The target is a metal-sensitive transcriptional repressor from Chloroflexota, and the sequence shown may be only one domain of it. Repressors of this kind are known for letting go of DNA when they bind metal.
Target sequence: MSTGVRPLAPERRDEVLRRLRRIEGQVRGIQRMVAEGRDCRDIVHQIAAIRQALASANSVVLECYAQHCLNDAENCRAETINELIELFKDAC

The binder is a 77-residue helical miniprotein that lies against a largely helical surface of the target.
Starting design: GLLSFVDEIEDEEIRDFVRREATELLRRAKNPGEKRRGFIEFLLKALSFAIDNDFSYSRKKKLRSAVVRVADAVFSQ

Backbone model:
């Protein structure tokens, strides 16, 4: 089992948690909209906003992963590059 | 040029960033190992640029497209 865990630096950890707490609130808001019978169009727009907020939070996490790859220079392999490109497409 | 697509980027800040950083990457990186490390450095700088400047979702998508094209320029040619 690998033990190569690379946690987020404190500042980035706090930023990701802040973004995730905001997203949690947005999800709870959608739950209320559904329960109250709000217009489906309004709900769709709120879901779209959450998708964008998740992509932004993911960008911060990916920054950490990219930095990890640079700090462990022996891990700058071709498969790592392909993985980073695919993750970048999902995060942005 | 290798980065001719950069002239087509309408967002001035993204265009200037990509032109500067991708040009330097292509200038310095001569072998596969240097290309890989250089691209990861470029990607890190692009992410930091978007994060530090609080890019909107729309602006991040534009940067994403440019970054993918830089990867093509570095690794496919």
């Amino acid at each position: 089992m690998s033990t190569g865990v690379r946690p987020l630096a404190p500042e980035r950890r706090d930023e990701v948690l802040r973004r995730l707490r905001r997203i949690e609130g947005q999800v709870r808001g959608i739950q209320r909209m559904v329960a109250e019978g709000r217009d489906c169009r309004d709900i769709v727009h709120q879901i779209a906003a959450i998708r964008q907020a998740l992509a932004s939070a993911n960008s911060v996490v990916l920054e950490c992963y990219a930095q990890h790859c640079l700090n462990d220079a022996e891990n700058c392999r071709a498969e790592t590059i392909n993985e980073l490109i695919e993750l970048f497409k999902d995060a942005c | 040029g290798l980065l001719s697509f950069v002239d087509e980027i309408e967002d001035e800040e993204i265009r200037d960033f990509v032109r500067r950083e991708a040009t330097e990457l292509l200038r310095r990186a001569k072998n596969p190992g240097e290309k890989r490390r250089g691209f990861i450095e470029f990607l890190l700088k692009a992410l930091s640029f978007a994060i530090d400047n609080d890019f909107s979702y729309s602006r991040k998508k534009k940067l994403r497209s440019a970054v993918v094209r830089v990867a093509d320029a570095v690794f496919s040619q």

The middle of the site is greasy, built from the target's Leu62, Leu70, Ile81, Leu84, Ile85 and Phe88. Polar and charged groups sit among and around these, notably Ser56, Ser59, Glu63 and Lys89, and a loop at Cys76 and Arg77 forms one edge. Two binder helices cover the site: helix 3, from about Arg36 to Ile51, and helix 4, from about Tyr57 to Phe75. Every structure and every outcome described here was computed, not measured, so whether any of these designs really binds is unknown. Each round changed the best design so far, called the template.

The first round's change was Leu44Ile, in the middle of helix 3. Its likely effect was that binding got stronger, by a plain margin in the predictions, and it became the template. Leu44 had rested on the target's Glu63 and Leu70. Ile44 kept Leu70, gave up Glu63, and reached Ala66 and Gln67. A plausible reason is shape: isoleucine is as greasy as leucine but branches closer to the backbone, which may suit this shallow patch better.

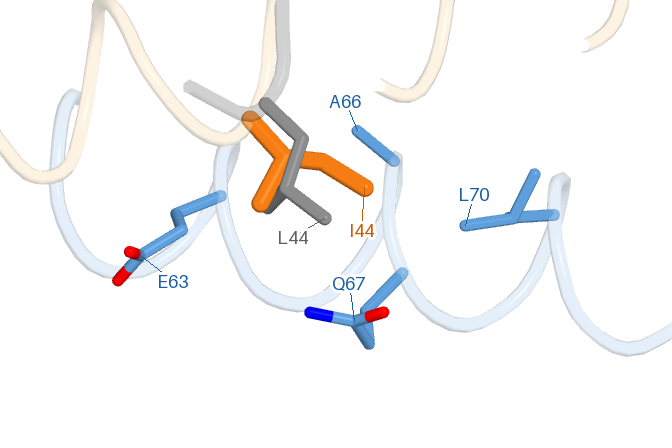
Close-up of the binder change Leu44Ile, with the old side chain in gray, the new one in orange, and the target's Glu63, Ala66, Gln67 and Leu70 in blue. Dashes in these pictures mark polar contacts in a single prediction; the discussion ignores those that don't recur across predictions.

The next round tried Tyr57Glu, at the start of helix 4. Against the target, the Glu57 variant was predicted to perform on par with the template, which stayed as it was. Tyr57 had touched the target's Gln52, and Glu57 touched it too. An aromatic ring was thus traded for a negative charge without any clear effect, perhaps because the contact at this edge was small to begin with.

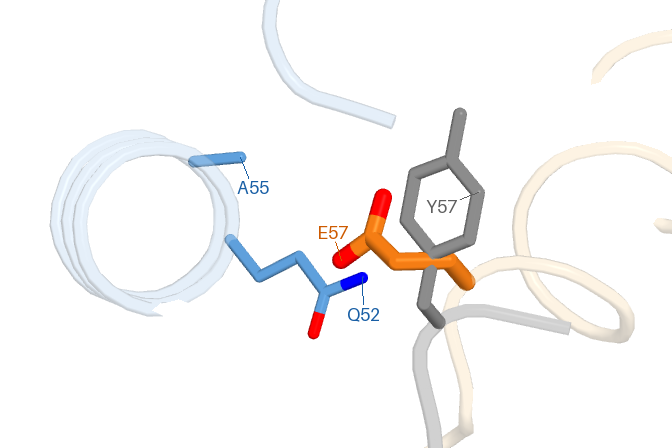
Close-up of the binder change Tyr57Glu, with the target's Gln52 and Ala55 drawn.

Arg64Leu followed, further along helix 4. Provided Leu64 was present, the binder's hold on the target was predicted to tighten, again by a plain margin, and the change was carried forward. Arg64 had leaned on the target's Phe88 and Lys89 and hydrogen-bonded to the backbone of Lys89. Leu64 lost that bond but lay against Phe88, Lys89 and Cys92. The gain probably reflects a greasy side chain meeting Phe88, with one less positive charge beside Lys89.

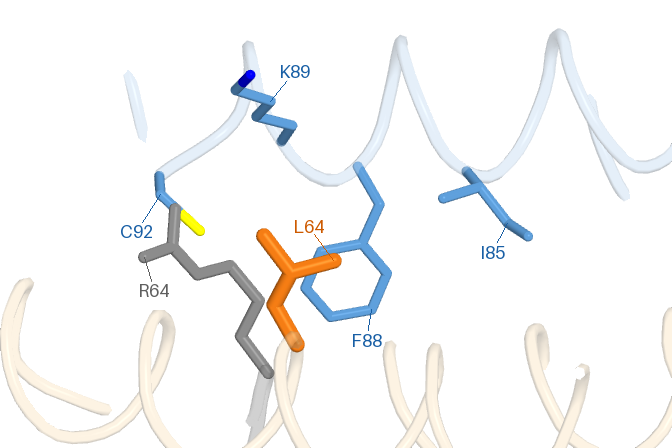
Close-up of the binder change Arg64Leu, with the target's Ile85, Phe88, Lys89 and Cys92 drawn.

Then came Phe39Met, near the start of helix 3. Put simply, Met39 was predicted to make this binder stick to the target less tightly, and the template was kept. Phe39 had covered both Ile81 and Ile85 of the target, while Met39 held on to Ile81 alone. The binder's Arg36 also lost its contact with Ile81. Methionine is greasy too, but it lacks the broad aromatic ring, which may be what spanned the two isoleucines.

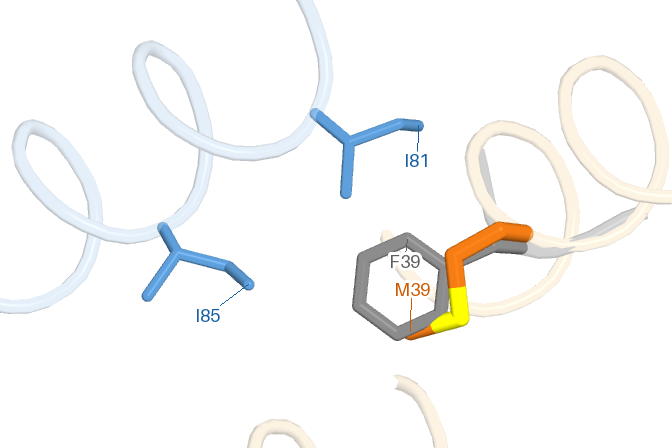
Close-up of the binder change Phe39Met, with the target's Ile81 and Ile85 drawn.

Position 44 came up again with Ile44Leu, which put the original residue back, now alongside Leu64. The likely effect was that binding got much weaker, so Ile44 stayed in the template. The contacts do not explain this: Leu44 touched Ala66, Gln67 and Leu70 of the target, as Ile44 had, and Glu63 as well. Elsewhere, the binder's Lys60 lost its hydrogen bond to the target's Ser59. The result does agree with the first round that isoleucine's shape is preferred here.

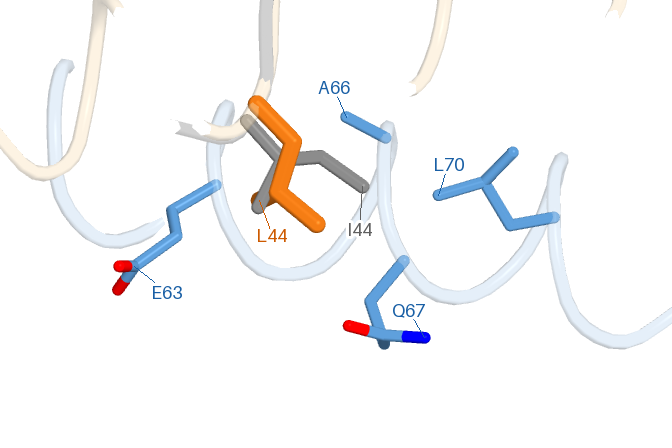
Close-up of the binder change Ile44Leu, with the target's Glu63, Ala66, Gln67 and Leu70 drawn.

Ile40Met was tried next, one helical turn before position 44. Against the target, the Met40 variant was predicted to perform far worse than the template, and it was dropped. Ile40 sat among the target's Leu70, Cys76, Ile81 and Leu84. Met40 met all four and added Cys69, so its own contacts give no reason for the drop. What did slip lay nearby: the binder's Arg36 and Phe75 both lost Ile81, and Lys60 lost its bond to Ser59. Methionine's longer, floppier chain may fit this crowded spot less well.

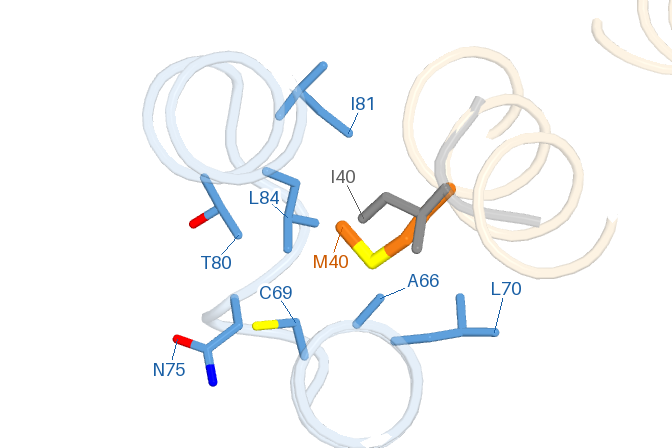
Close-up of the binder change Ile40Met, with the target's Ala66, Cys69, Leu70, Asn75, Thr80, Ile81 and Leu84 drawn.

The following round made the change Leu43Gln, on the same helix. With Gln43 present, the binder's hold on the target was predicted to loosen greatly, and the template did not move. Leu43 had nestled against the target's Leu84 and Phe88. Gln43 only grazed Ile81, Leu84, Ile85 and Phe88. The likely cause is polarity, since glutamine's amide finds no polar partner among these greasy side chains.

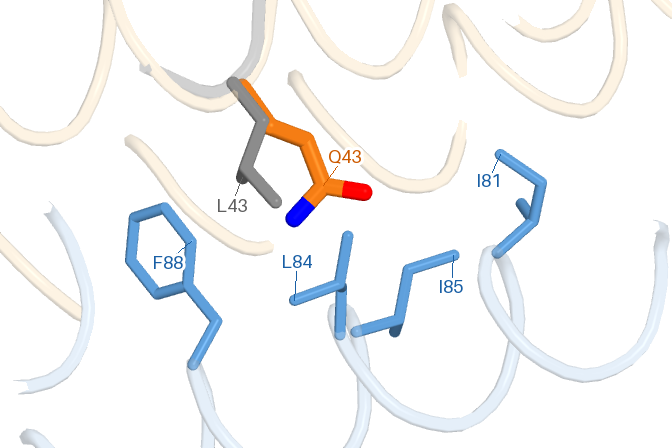
Close-up of the binder change Leu43Gln, with the target's Ile81, Leu84, Ile85 and Phe88 drawn.

Lys60Trp moved the work back to helix 4. Put simply, Trp60 was predicted to make this binder stick to the target far less tightly, and Lys60 was retained. The lysine had hydrogen-bonded to the target's Ser59 and to the backbone of Ala55 and Ala91, and it also lay against Cys92. Trp60 kept only a contact with Ser59, and the binder's Leu63 lost Phe88. Tryptophan is large and carries no positive charge, so it probably could not replace that set of polar contacts.

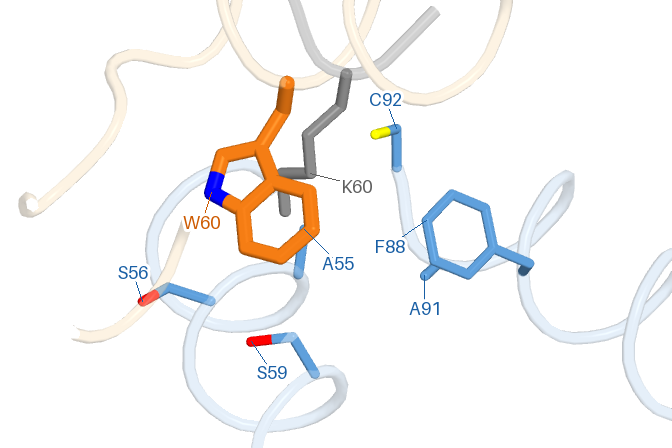
Close-up of the binder change Lys60Trp, with the target's Ala55, Ser56, Ser59, Phe88, Ala91 and Cys92 drawn.

Next was Ser48Thr, a small change on helix 3. Its likely effect was that binding got much weaker, and Ser48 was kept. The serine had hydrogen-bonded to the target's Glu63, whereas Thr48 merely brushed against it. Both side chains carry a hydroxyl, so the extra methyl group of threonine may have been too bulky for that bond to form. Lys60's bond to Ser59 was lost as well.

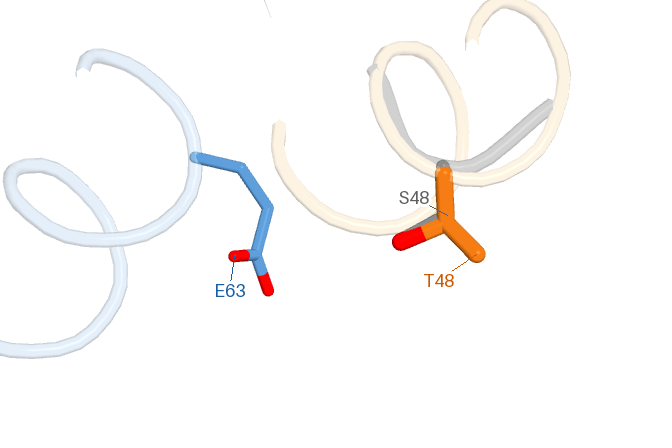
Close-up of the binder change Ser48Thr, with the target's Glu63 drawn.

Ile51Ser came after it, near the end of helix 3. Against the target, the Ser51 variant was predicted to perform far worse than the template, which was left unchanged. Ile51 had filled a spot beside the target's Ser59, Val60 and Glu63, and Ser51 made no lasting contact with any of them. Serine is small and polar, so it probably gave up the greasy contact with Val60 and got nothing back. Some of Lys60's hydrogen bonds were lost too.

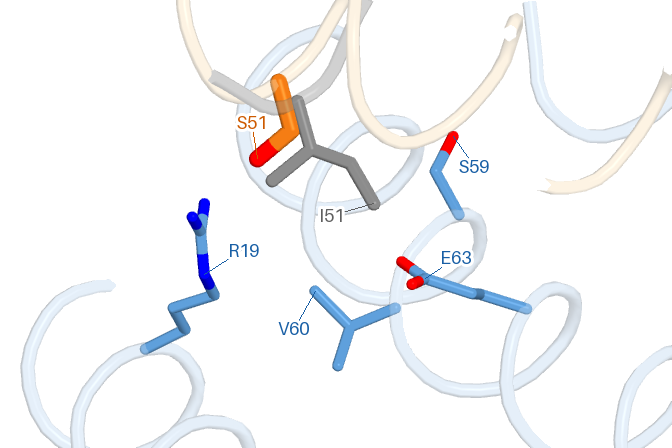
Close-up of the binder change Ile51Ser, with the target's Arg19, Ser59, Val60 and Glu63 drawn.

In the round after that, the change was Leu63Asp, on helix 4. With Asp63 present, the binder's hold on the target was predicted to loosen greatly, and Leu63 stayed. The leucine had pressed against the target's Phe88. For Asp63, the model could not settle on a dependable placement, so its contacts cannot be described. A negative charge facing an aromatic ring, in place of a greasy side chain, is the probable problem.

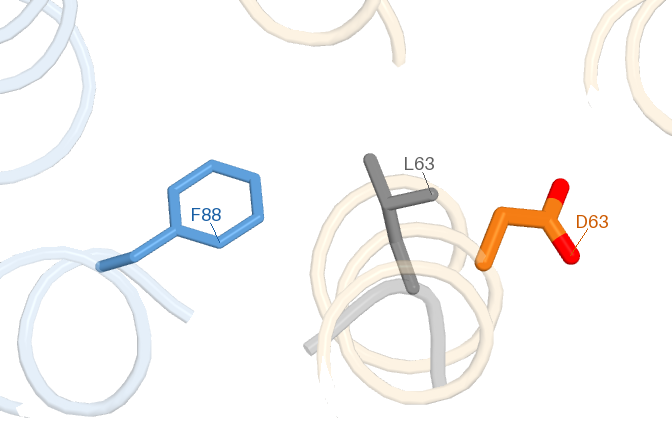
Close-up of the binder change Leu63Asp, with the target's Phe88 drawn.

Tyr57Asp returned to the start of helix 4. Put simply, Asp57 was predicted to make this binder stick to the target just as before, and the tyrosine was kept. In the template of that moment Tyr57 touched the target's Cys92, and Asp57 touched both Gln52 and Cys92. As with Glu57, a negative charge here seemed neither to help nor to hurt, which suggests that little depends on this position.

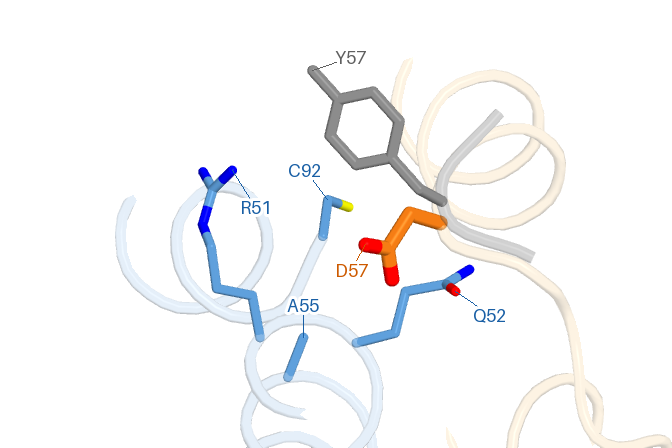
Close-up of the binder change Tyr57Asp, with the target's Arg51, Gln52, Ala55 and Cys92 drawn.

Arg36Tyr was made at the start of helix 3, beside the target's loop. Its likely effect was that binding got stronger, by a plain margin, and Tyr36 joined the template. Arg36 had hydrogen-bonded to the backbone of Cys76 and rested on Cys76, Arg77 and Ile81. Tyr36 gave up the bond, kept those three neighbors and added Ala78. Removing a positive charge that sat next to the target's own Arg77 may have helped, as may the broad ring.

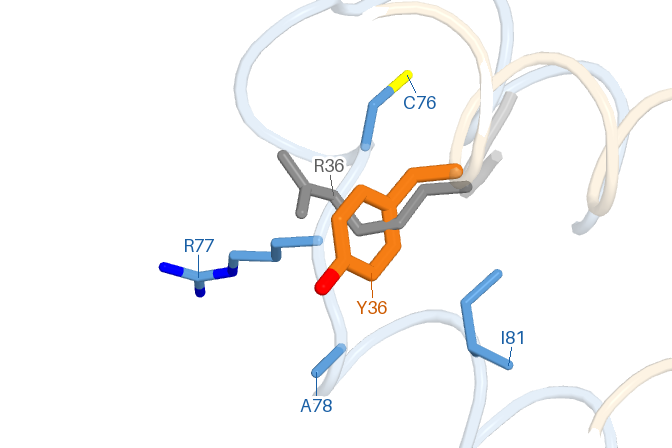
Close-up of the binder change Arg36Tyr, with the target's Cys76, Arg77, Ala78 and Ile81 drawn.

The change tested on this new template was Lys62Arg, on helix 4. Against the target, the Arg62 variant was predicted to perform on par with the template, which stood. Neither Lys62 nor Arg62 made a lasting contact with the target, and both carry a positive charge, so a neutral result is what one would expect.

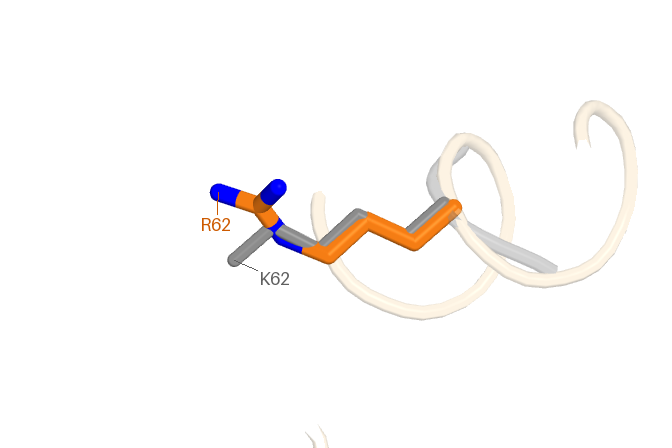
Close-up of the binder change Lys62Arg, with no target residue close enough to be drawn.

Phe75Leu tested the far end of helix 4. With Leu75 present, the binder's hold on the target was predicted to stay about the same, and Phe75 was kept. The phenylalanine had rested on the target's Ile81, which the smaller Leu75 only skimmed. The binder's Ile40 lost its contact with Ile81 too. That so little followed suggests this outlying contact adds little.

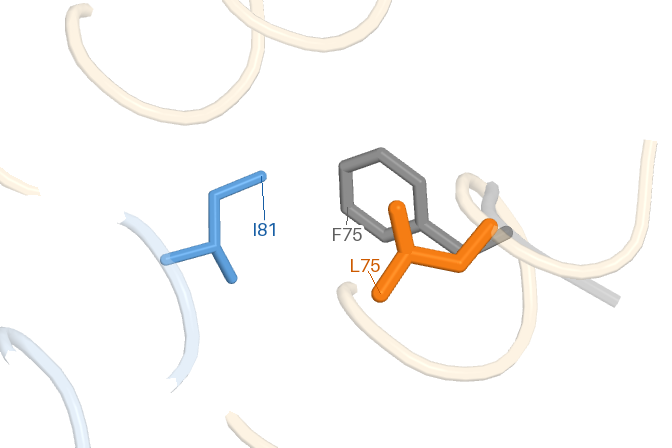
Close-up of the binder change Phe75Leu, with the target's Ile81 drawn.

Val68Ile lengthened a greasy side chain on the same helix. Put simply, Ile68 was predicted to make this binder stick to the target just as before, so it was not carried forward. Val68 had only skirted the target's Ile85, and Ile68 lay firmly against it. The added contact brought no clear gain, and the contacts alone do not say why.

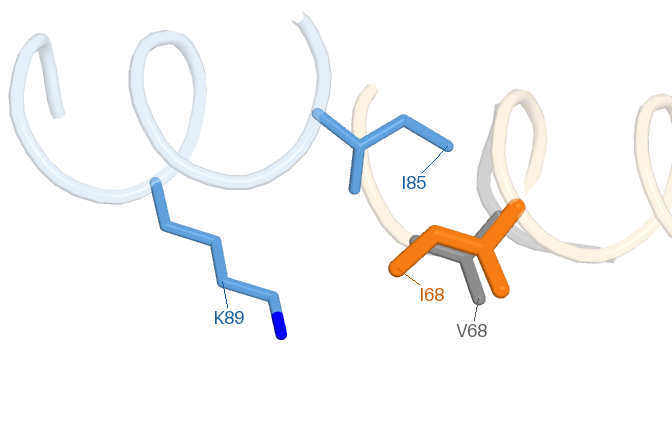
Close-up of the binder change Val68Ile, with the target's Ile85 and Lys89 drawn.

Leu64Thr revisited a position altered earlier. Its likely effect was that binding got weaker, by a plain margin, and Leu64 remained. The leucine had touched the target's Phe88, Lys89 and Cys92, and Thr64 lost Cys92. Lys60 also lost its bonds to Ser59 and to the backbone of Ala91. Threonine is smaller and more polar, which probably suits Phe88 less well.

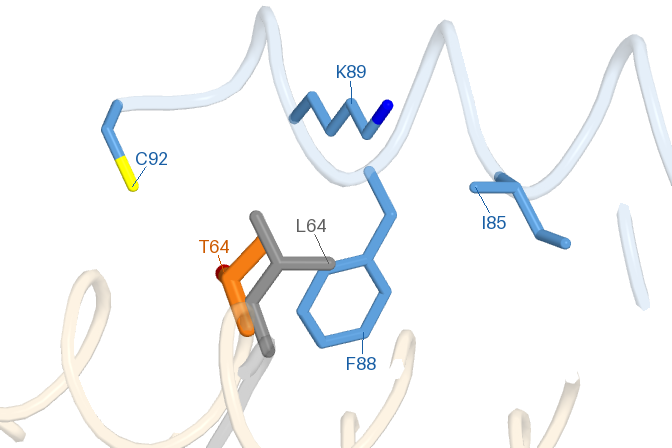
Close-up of the binder change Leu64Thr, with the target's Ile85, Phe88, Lys89 and Cys92 drawn.

Ile44Met was the other change tried on this template. Against the target, the Met44 variant was predicted to perform far worse, and Ile44 was kept. Both side chains touched the same target residues, Ala66, Gln67 and Leu70, so the contact list does not account for the fall. Like leucine, methionine lacks isoleucine's branch next to the backbone, and that shape remains the likeliest explanation.

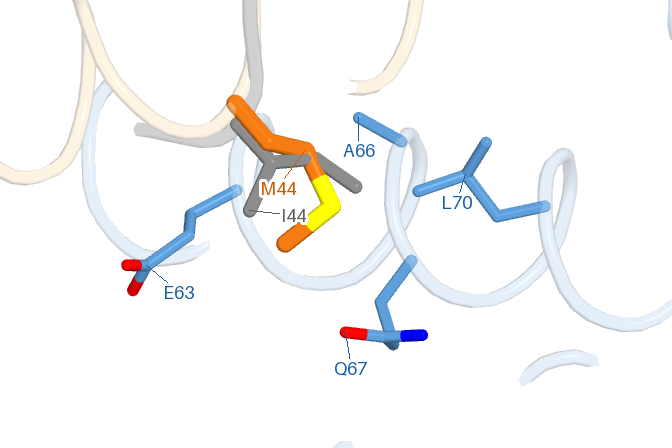
Close-up of the binder change Ile44Met, with the target's Glu63, Ala66, Gln67 and Leu70 drawn.

The run ended there. The best design was the template carrying Leu44Ile, Arg64Leu and Arg36Tyr, and it was predicted to bind far better than the starting design.
Final design: GLLSFVDEIEDEEIRDFVRREATELLRRAKNPGEKYRGFIEFLIKALSFAIDNDFSYSRKKKLLSAVVRVADAVFSQ

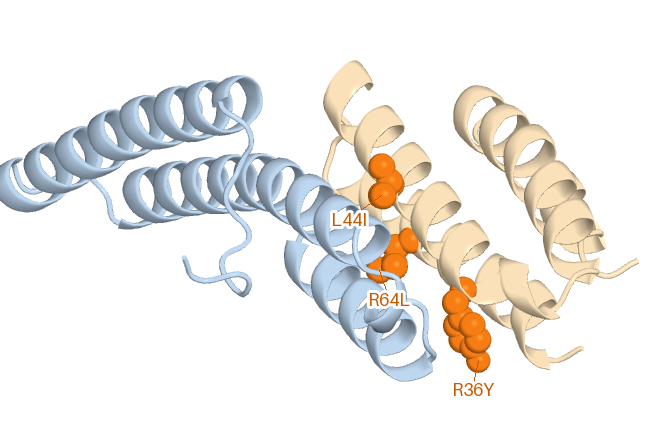
The whole final complex, with the target in pale blue, the binder in pale orange, and the side chains that differ from the start shown as orange spheres.

What does this target want from a binder? The predictions favor a greasy ridge along helix 3. Position 44 calls for isoleucine, against the target's Ala66, Gln67 and Leu70, since both leucine and methionine did much worse there. Position 40 also favors isoleucine over methionine, and 39 favors phenylalanine, which covers Ile81 and Ile85. Leucine at 43 and isoleucine at 51 should stay greasy, because the polar replacements tried there cost a great deal.

On helix 4, the predictions favor leucine at 63 and 64, facing the target's Phe88. Asp63 did much worse, and at 64 both arginine and threonine trailed leucine. At the loop by Cys76 and Arg77, tyrosine at 36 was preferred to arginine.

Two polar positions also matter. Serine at 48 can bond to the target's Glu63, and even threonine was a poor substitute. Lysine at 60 reaches Ser59 and the backbone near the end of the target chain, and tryptophan could not take its place. Arg37 and Leu47 also make contacts in the final model, but neither was changed, so their worth is untested.

Positions 57, 62, 68 and 75 tolerated the few changes tried, which makes them the more natural places to adjust other properties. The things to avoid are polar or charged side chains facing Phe88 and its greasy neighbors, and positive charge beside the target's Arg77 or Lys89 where a greasy or aromatic side chain can sit instead. Counting contacts is not enough either: at 40 and 44, replacements that kept every contact were still predicted to bind far less well.